Substitutions in a minibinder against a Microcystis DUF1830 protein

The target is a DUF1830 domain-containing protein from Microcystis.

Target sequence: MSNATVNQAIINCVYVNSTEKTAILKNNFDLIGQRRERVVEVGEKIFFKAPEWGHLEIFTYEMATMILEDRIPCRELAI

Starting binder sequence: ESPPELFLRNYDAHLAQTEDPDDREQLRRARAAFVELFGGTLEEVRRIRDEFLARASAEVRAFLDGNFKFVRDYVRARLAQ

Here is the predicted structure of the unmutated complex.
């Protein structure tokens, strides 16, 4: 029995890149058929699935250095 | 250490970790442009940005977009003096 299957309630989420920069989104979870990292243009809306415990990290670059802009519980992005 | 020198040091660290040959070449070309742009105009920053972003892969585009905004802000501050 794999611990990876504990709490598999999956929610549908939406994110809109409201930063002024192209963003890199990183999940703290892994779902079959869905990327863990995505690049999202300014103003772009993306839909994704997540476990209800999941978090979405939003990164941009400043001065050639990756900066964490936000870490958002996925349940706050639920449709 | 000046803001352009710190920027280029951080840039070179990122370039050293970039494995894809096409991405590395794009980053090398962009670096040469950045060196010139710190003393340039806002229109030059905008024009050169558009040229590089049109050809970049998604991850390189995110890196360059953030960096062009830094250079724009630096130039804007210089011109306001």
């Amino acid at each position: 029995m794999s611990n990876a299957t504990v709490n598999q309630a999956i929610i549908n989420c939406v994110y809109v890149n409201s930063t002024e920069k192209t963003a890199i989104l990183k999940n703290n979870f892994d779902l079959i058929g869905q990327r863990r990292e995505r690049v999202v243009e300014v103003g772009e809306k993306i839909f994704f699935k997540a476990p209800e415990w999941g978090h979405l990290e939003i990164f941009t670059y400043e001065m050639a250095t990756m900066i964490l802009e936000d870490r958002i519980p996925c349940r706050e992005l639920a449709i | 250490e000046s803001p352009p020198e710190l920027f280029l040091r951080n840039y070179d660290a990122h370039l050293a970790q970039t494995e894809d040959p096409d991405d590395r070449e794009q980053l090398r070309r962009a670096r040469a442009a950045f060196v010139e742009l710190f003393g340039g105009t806002l229109e030059e920053v905008r024009r050169i940005r558009d040229e590089f972003l049109a050809r970049a892969s998604a991850e390189v585009r995110a890196f360059l977009d953030g960096n062009f905004k830094f250079v724009r802000d630096y130039v804007r501050a210089r011109l306001a003096q």

Every structure and outcome described here is a computational prediction rather than a measurement.

The first candidate makes N10→I + N67→W in the starting binder, which is the initial working design. N10, on helix 1, hydrogen bonds to target T65 and the backbone of target M63, and touches target A64. N67, on helix 4, rests against A64 and hydrogen bonds to its backbone. The pair comes out far behind in the prediction, with no reliable placement on the target. Neither replacement has asparagine's small amide, so lost hydrogen bonds and added bulk are plausible causes, though either substitution could be responsible.

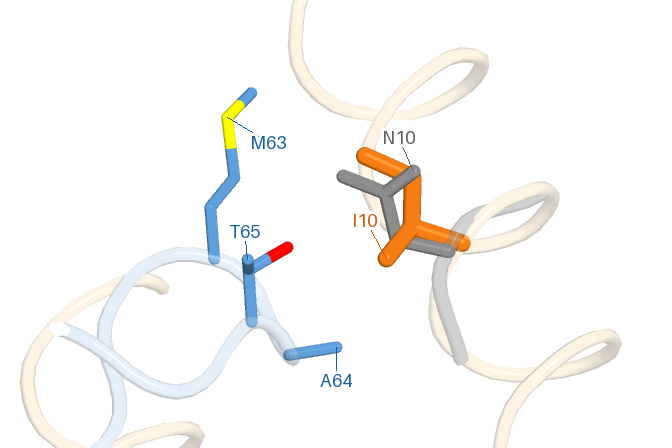
Binder N10→I is overlaid on the earlier pose, with the old side chain gray, the new one orange, and target M63, A64 and T65 blue. In every panel, a dashed line is a polar contact in that particular model; the text goes by what most predictions agree on, which may be fewer bonds.

D65→H changes a helix 4 residue that lies against target T22 and hydrogen bonds to its backbone. The prediction puts this candidate far behind the working design, and its position on the target is uncertain. A histidine ring may need more room than there is beside this target loop.

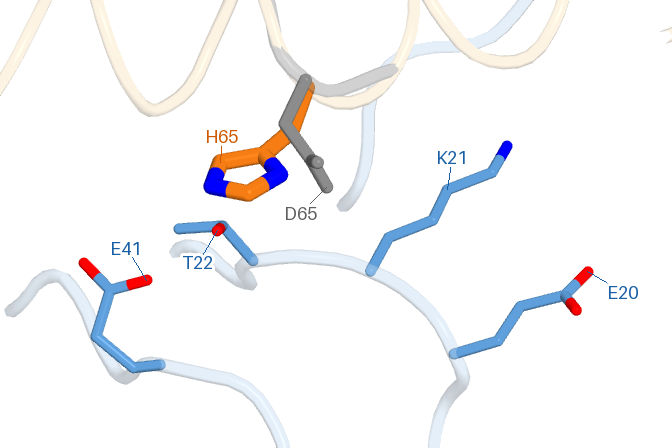
Binder D65→H is overlaid on the earlier pose near target E20, K21, T22 and E41.

D65→E keeps the charge of the aspartate facing target T22 and lengthens it by one carbon. It too comes out far behind, without a dependable bound structure. A negative charge is evidently not enough here, and the extra length may be hard to accommodate.

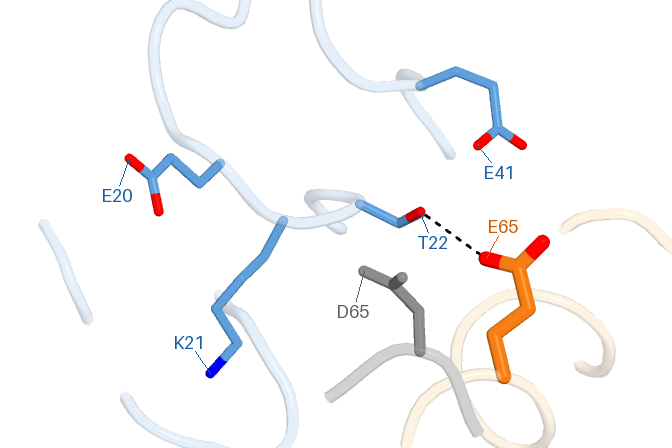
Binder D65→E is shown with target E20, K21, T22 and E41.

Next, N67→R replaces only the asparagine that bonds to the backbone of target A64. The candidate falls far behind, and the prediction cannot place it with confidence. Arginine can also donate hydrogen bonds, but it is probably too long to reproduce a close approach to the target backbone, and it brings a charge to a largely nonpolar spot.

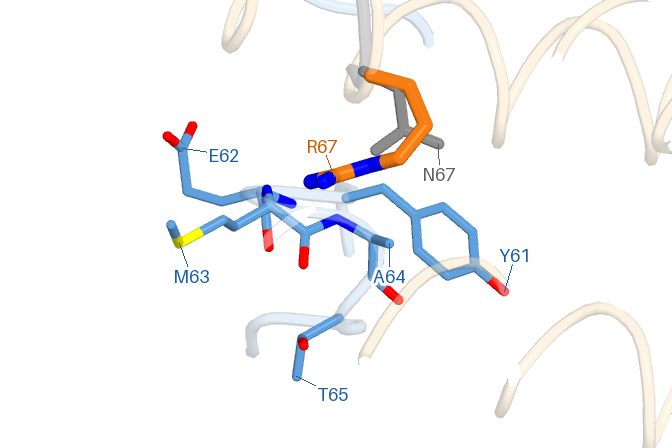
Binder N67→R is overlaid on the earlier pose beside target Y61 through T65.

A62→S + D65→Y alters the binder alanine nestled against target T22 and I24, along with the aspartate that bonds to T22. This combination lands far behind, with no trustworthy contacts to inspect. Tyrosine is another enlargement at position 65, while serine adds a polar group to a small hydrophobic contact. Either could account for the result.

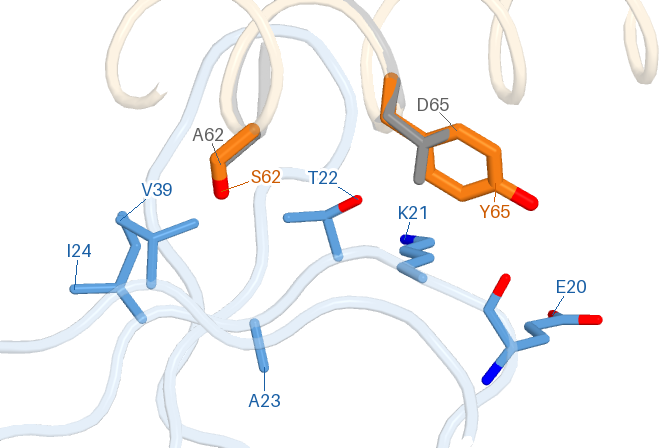
Binder A62→S + D65→Y is overlaid on the earlier pose near target E20 through I24 and V39.

In A58→V + K69→E, the original alanine touches target V39 and the original lysine lies along target K21. The candidate comes out behind in the prediction. Both contacts survive, but binder E69 now sits close to the negatively charged target E20. Repulsion is a likely cost, although the valine's share cannot be separated from it.

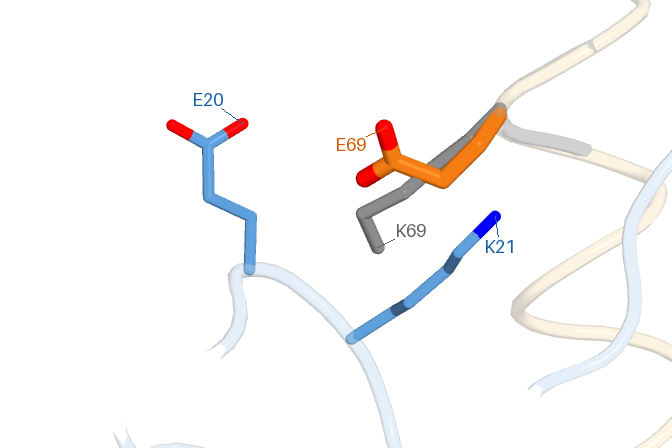
Binder K69→E is shown beside target E20 and K21.

P4→I + A58→P changes a helix 1 proline with no consistent target contact and the alanine next to target V39. The prediction leaves it far behind and settles on no convincing complex. The contacts do not explain this. Removing one proline and adding another could affect the binder's own helices, but the pair does not show which change matters.

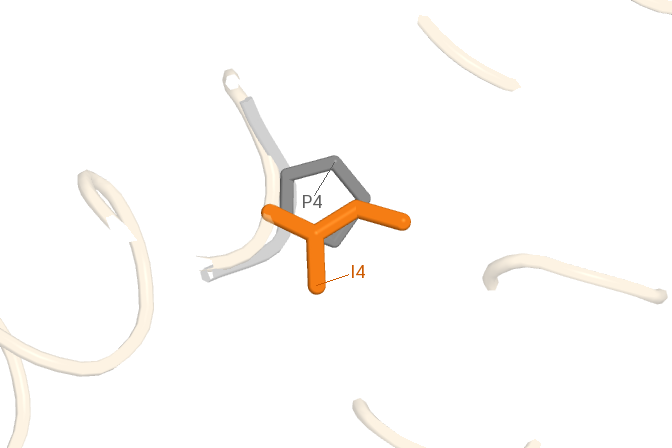
Binder P4→I is overlaid on the earlier pose, with no target residue near enough to draw.

A58→P + E59→Y changes neighbors on helix 4, where A58 rests on target V39 and E59 only grazes it. This candidate comes out ahead and becomes the working design. P58 keeps the V39 contact, while Y59 lies across target I24 and V39 and hydrogen bonds to target E37. Tyrosine seems well matched to these strands, with a ring to cover the hydrophobic side chains and a hydroxyl for the acid. The new contacts point to Y59, but the gain belongs to the pair. Proline at 58 is at least tolerated in this setting.

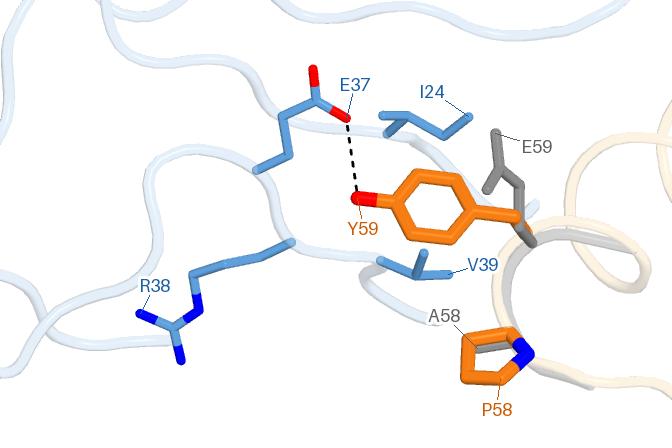
Binder A58→P + E59→Y is shown with target I24, E37, R38 and V39.

D65→G removes the side chain at position 65. In the working design, that aspartate touches target T22 and hydrogen bonds to both its backbone and its side chain. The prediction places the candidate ahead, and G65 is carried forward with P58 and Y59. Glycine makes no lasting target contact, but a salt bridge appears between binder R72 and target E20. The aspartate's hydrogen bonds thus prove dispensable. Since every candidate with a larger residue here falls far behind, space may matter more, and glycine may let helix 4 settle against the loop so that R72 can reach its partner.

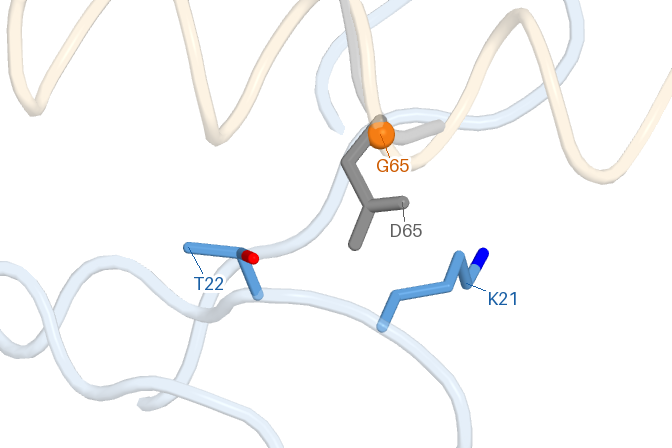
Binder D65→G is shown next to target K21 and T22.

F70→V shortens a helix 4 side chain that presses against target M63. It ends up far behind the new working design, with its docking unresolved. Valine is hydrophobic too, but probably lacks the reach and broad face with which phenylalanine covers the methionine. Its branching near the backbone also suits a helix less well.

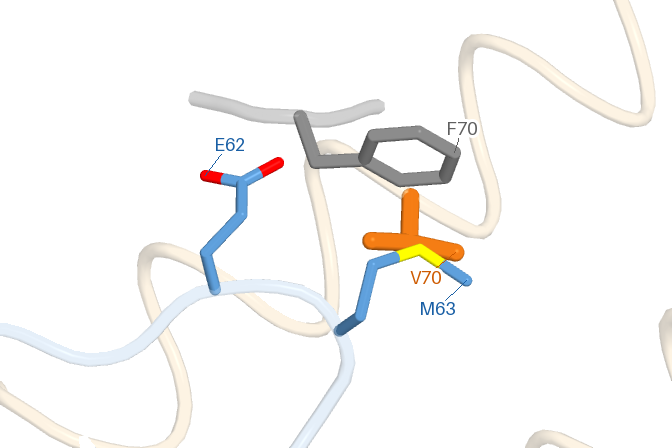
Binder F70→V is shown with target E62 and M63.

A62→Q, on its own, changes the alanine against target T22 and I24. The outcome is far behind, and no reliable bound arrangement emerges. A methyl group seems to be about all this site accommodates, so a long polar side chain would likely push the helix away.

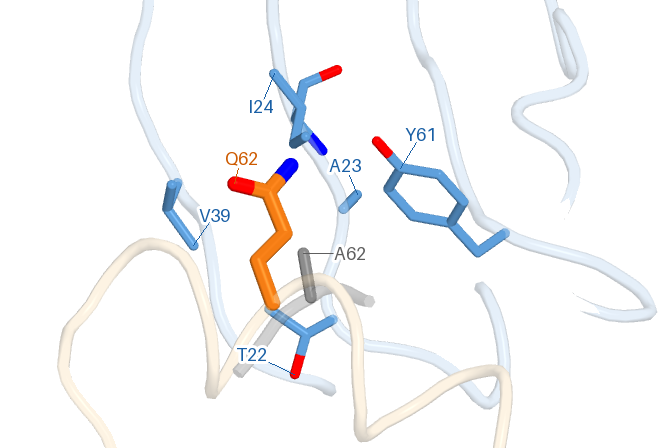
Binder A62→Q is overlaid on the earlier pose among target T22, A23, I24, V39 and Y61.

P58→Q replaces the proline resting on target V39. This one comes out behind. Q58 still touches V39, but the distant salt bridge from binder R72 to target E20 disappears. Proline's rigid ring may help set the early part of helix 4, with a flexible glutamine allowing a shift that is felt farther along.

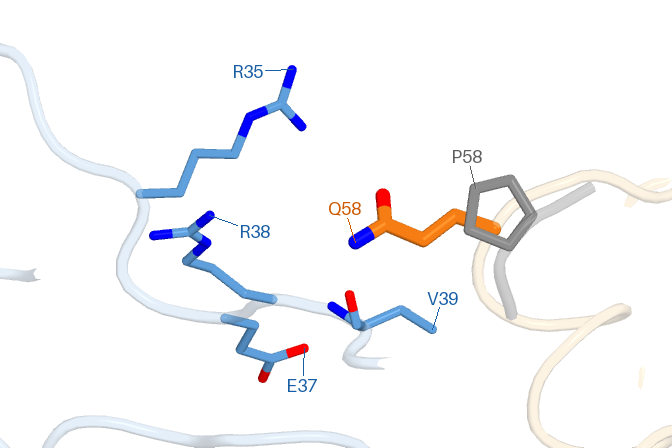
Binder P58→Q is shown with target R35, E37, R38 and V39.

R61→N exchanges the binder arginine that lies against target E41 and forms a salt bridge with it. In the prediction, the candidate drops far behind. N61 no longer contacts E41 and merely brushes target T22. Asparagine has neither the length nor the positive charge of arginine, so the missing ion pair is the likely cause.

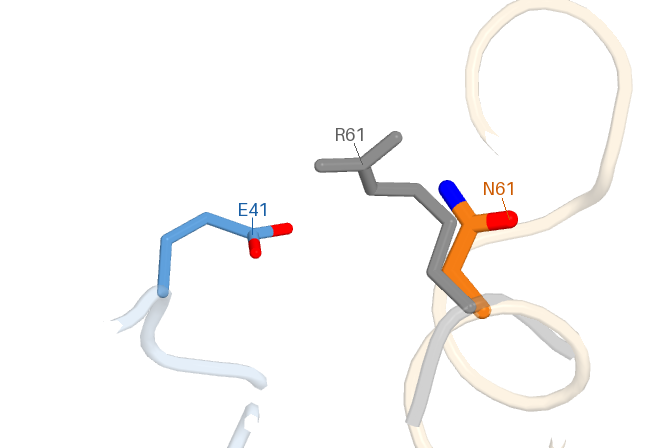
Binder R61→N is shown with target E41.

K69→V changes a lysine that now touches both target E20 and K21. The candidate comes out ahead, and V69 joins the working design. Valine keeps both contacts, and elsewhere binder Y59 now presses against target E37 as well as bonding to it. Because this loop carries opposite charges side by side, a compact neutral residue may fit against their carbon chains while repelling neither. That reading also fits the earlier candidate containing E69.

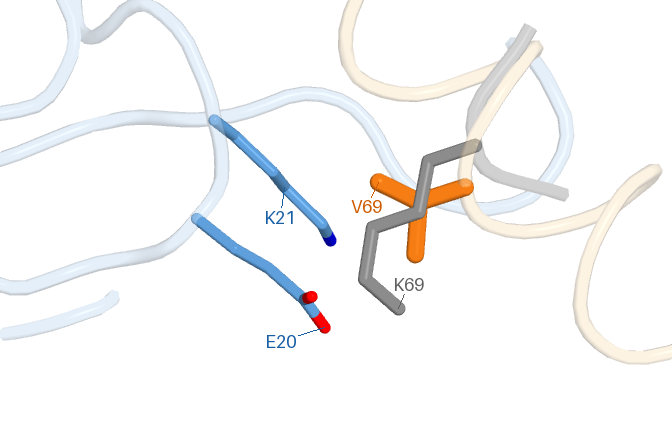
Binder K69→V is shown beside target E20 and K21.

P58→E puts an acid in place of the proline on target V39. It finishes far behind the working design. E58 retains V39 and even gains a salt bridge to target R35, but binder Y59 loses both its hydrogen bond and its packing with target E37, and binder F7 loses target A64. As with glutamine, giving up proline appears to shift the binder, and the new ion pair does not seem to repay the losses.

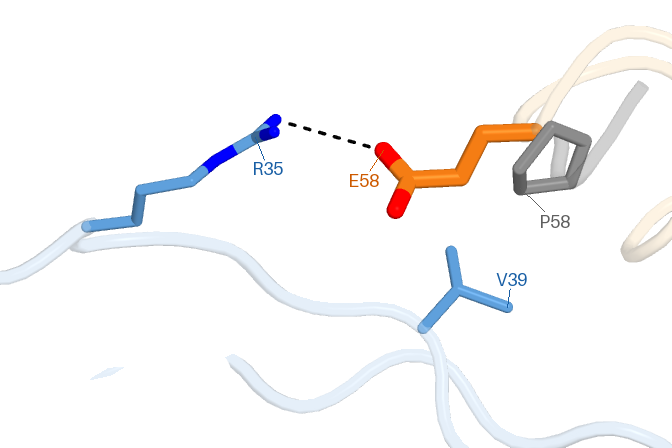
Binder P58→E is shown with target R35 and V39.

On helix 1, F7→E replaces a ring that covers target M63 and A64. The prediction has this candidate far behind and gives it no firm position on the target. The substitution probably removes useful hydrophobic packing while putting a charge where it would be costly to bury.

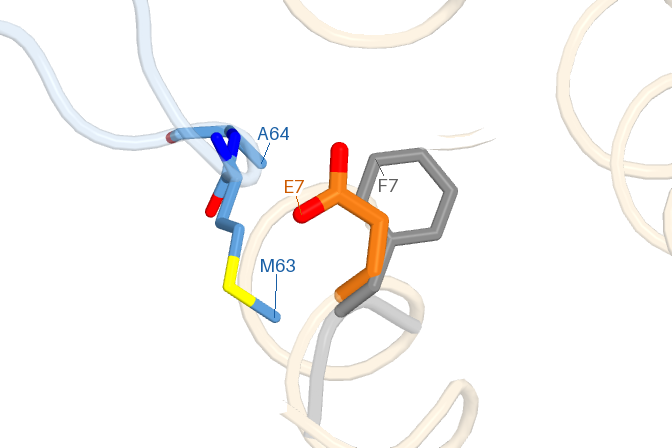
Binder F7→E is overlaid on the earlier pose beside target M63 and A64.

R61→K + G66→D changes the binder's salt-bridge partner for target E41 and a glycine that only skims target K21 and Y61. Together they come out far behind, and the complex is too uncertain to read. Lysine keeps the charge but may not match arginine's geometry, while aspartate may crowd a spot where glycine allows close approach. The two effects cannot be told apart.

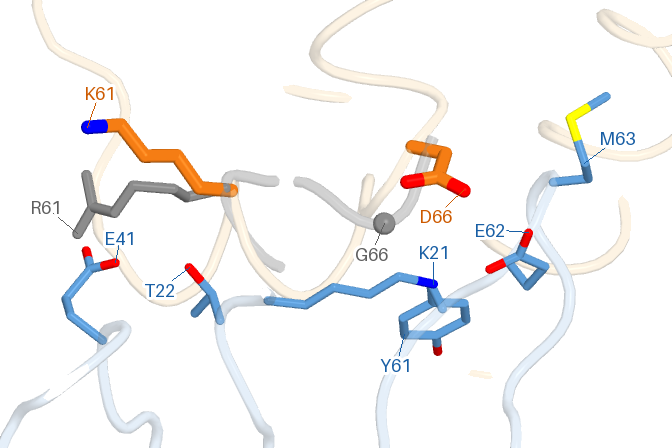
Binder R61→K + G66→D is shown with target K21, T22, E41, Y61, E62 and M63.

N10→Q + H14→D alters two helix 1 residues, the asparagine bonded to the backbone of target M63 and the histidine lying against target Y61. This candidate also trails far behind, without a credible docking. Glutamine may carry its amide too far for the backbone bond, and aspartate offers no ring to set against the tyrosine. Neither substitution is tested alone.

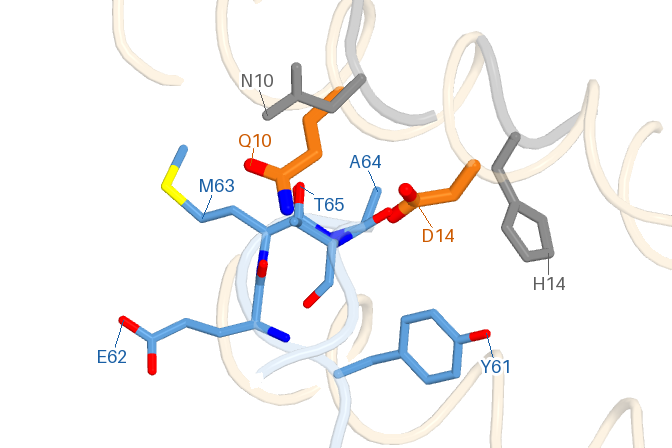
Binder N10→Q + H14→D is overlaid on the earlier pose near target Y61 through T65.

Y59→L + V69→Y replaces the tyrosine that engages target I24, E37 and V39, and the valine against target E20 and K21. The pair comes out far behind in the prediction. L59 keeps I24 and V39 but loses E37, while Y69 touches K21 and hydrogen bonds to the backbone of E20. Binder R72 loses its salt bridge to E20, and binder Y11 loses target A64. Leucine's lack of a hydroxyl and tyrosine's bulk at 69 could each contribute.

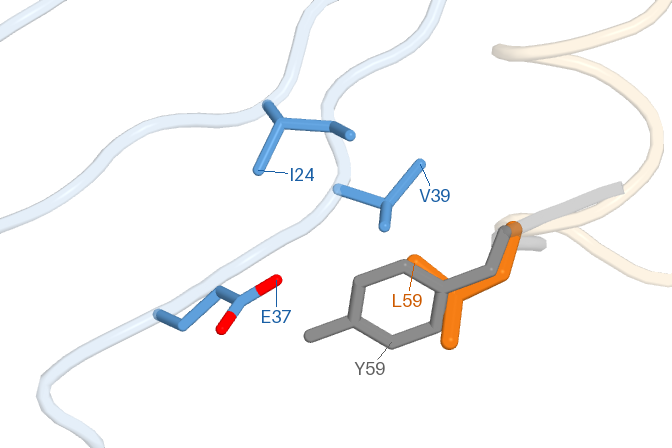
Binder Y59→L is shown with target I24, E37 and V39.

The best design overall carries A58→P + E59→Y + D65→G + K69→V. It comes out far ahead of the starting binder, and its interface is predicted with confidence.

Final binder sequence: ESPPELFLRNYDAHLAQTEDPDDREQLRRARAAFVELFGGTLEEVRRIRDEFLARASPYVRAFLGGNFVFVRDYVRARLAQ

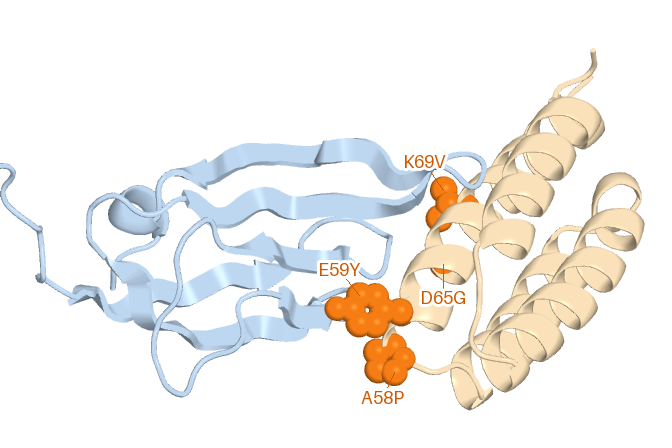
The whole final complex shows the target in pale blue and the binder in pale orange, with side chains that differ from the start as orange spheres.

Around target M63 and A64, the predictions favor hydrophobic cover combined with short hydrogen-bonding groups. Binder L6, F7 and F70 surround M63, binder F7, Y11 and F63 meet A64, and binder H14 and F63 lie against target Y61. Binder N10 and N67 bond to the loop's backbone. Single substitutions support keeping F7, N67 and F70. N10 and H14 are changed only in pairs, and the case for L6, Y11 and F63 rests on modelled contacts alone.

Along the rest of helix 4, the predictions favor proline at 58 against target V39, and tyrosine at 59 to span target I24 and V39 while bonding to E37. They favor arginine at 61 for target E41, alanine at 62, glycine at 65, and a compact neutral residue such as valine at 69. Binder R72 is never varied, but its salt bridge to target E20 appears with one improvement and vanishes in two candidates that fall behind.

The predictions argue against added bulk at binder positions 62 and 65, and possibly 66, against charge at 7, 67 or 69, and against shrinking the ring at 70. They also caution against judging a substitution by its own contacts. On this target, a new salt bridge can come with a much poorer predicted fit, and removing a hydrogen-bonding side chain can give a better one.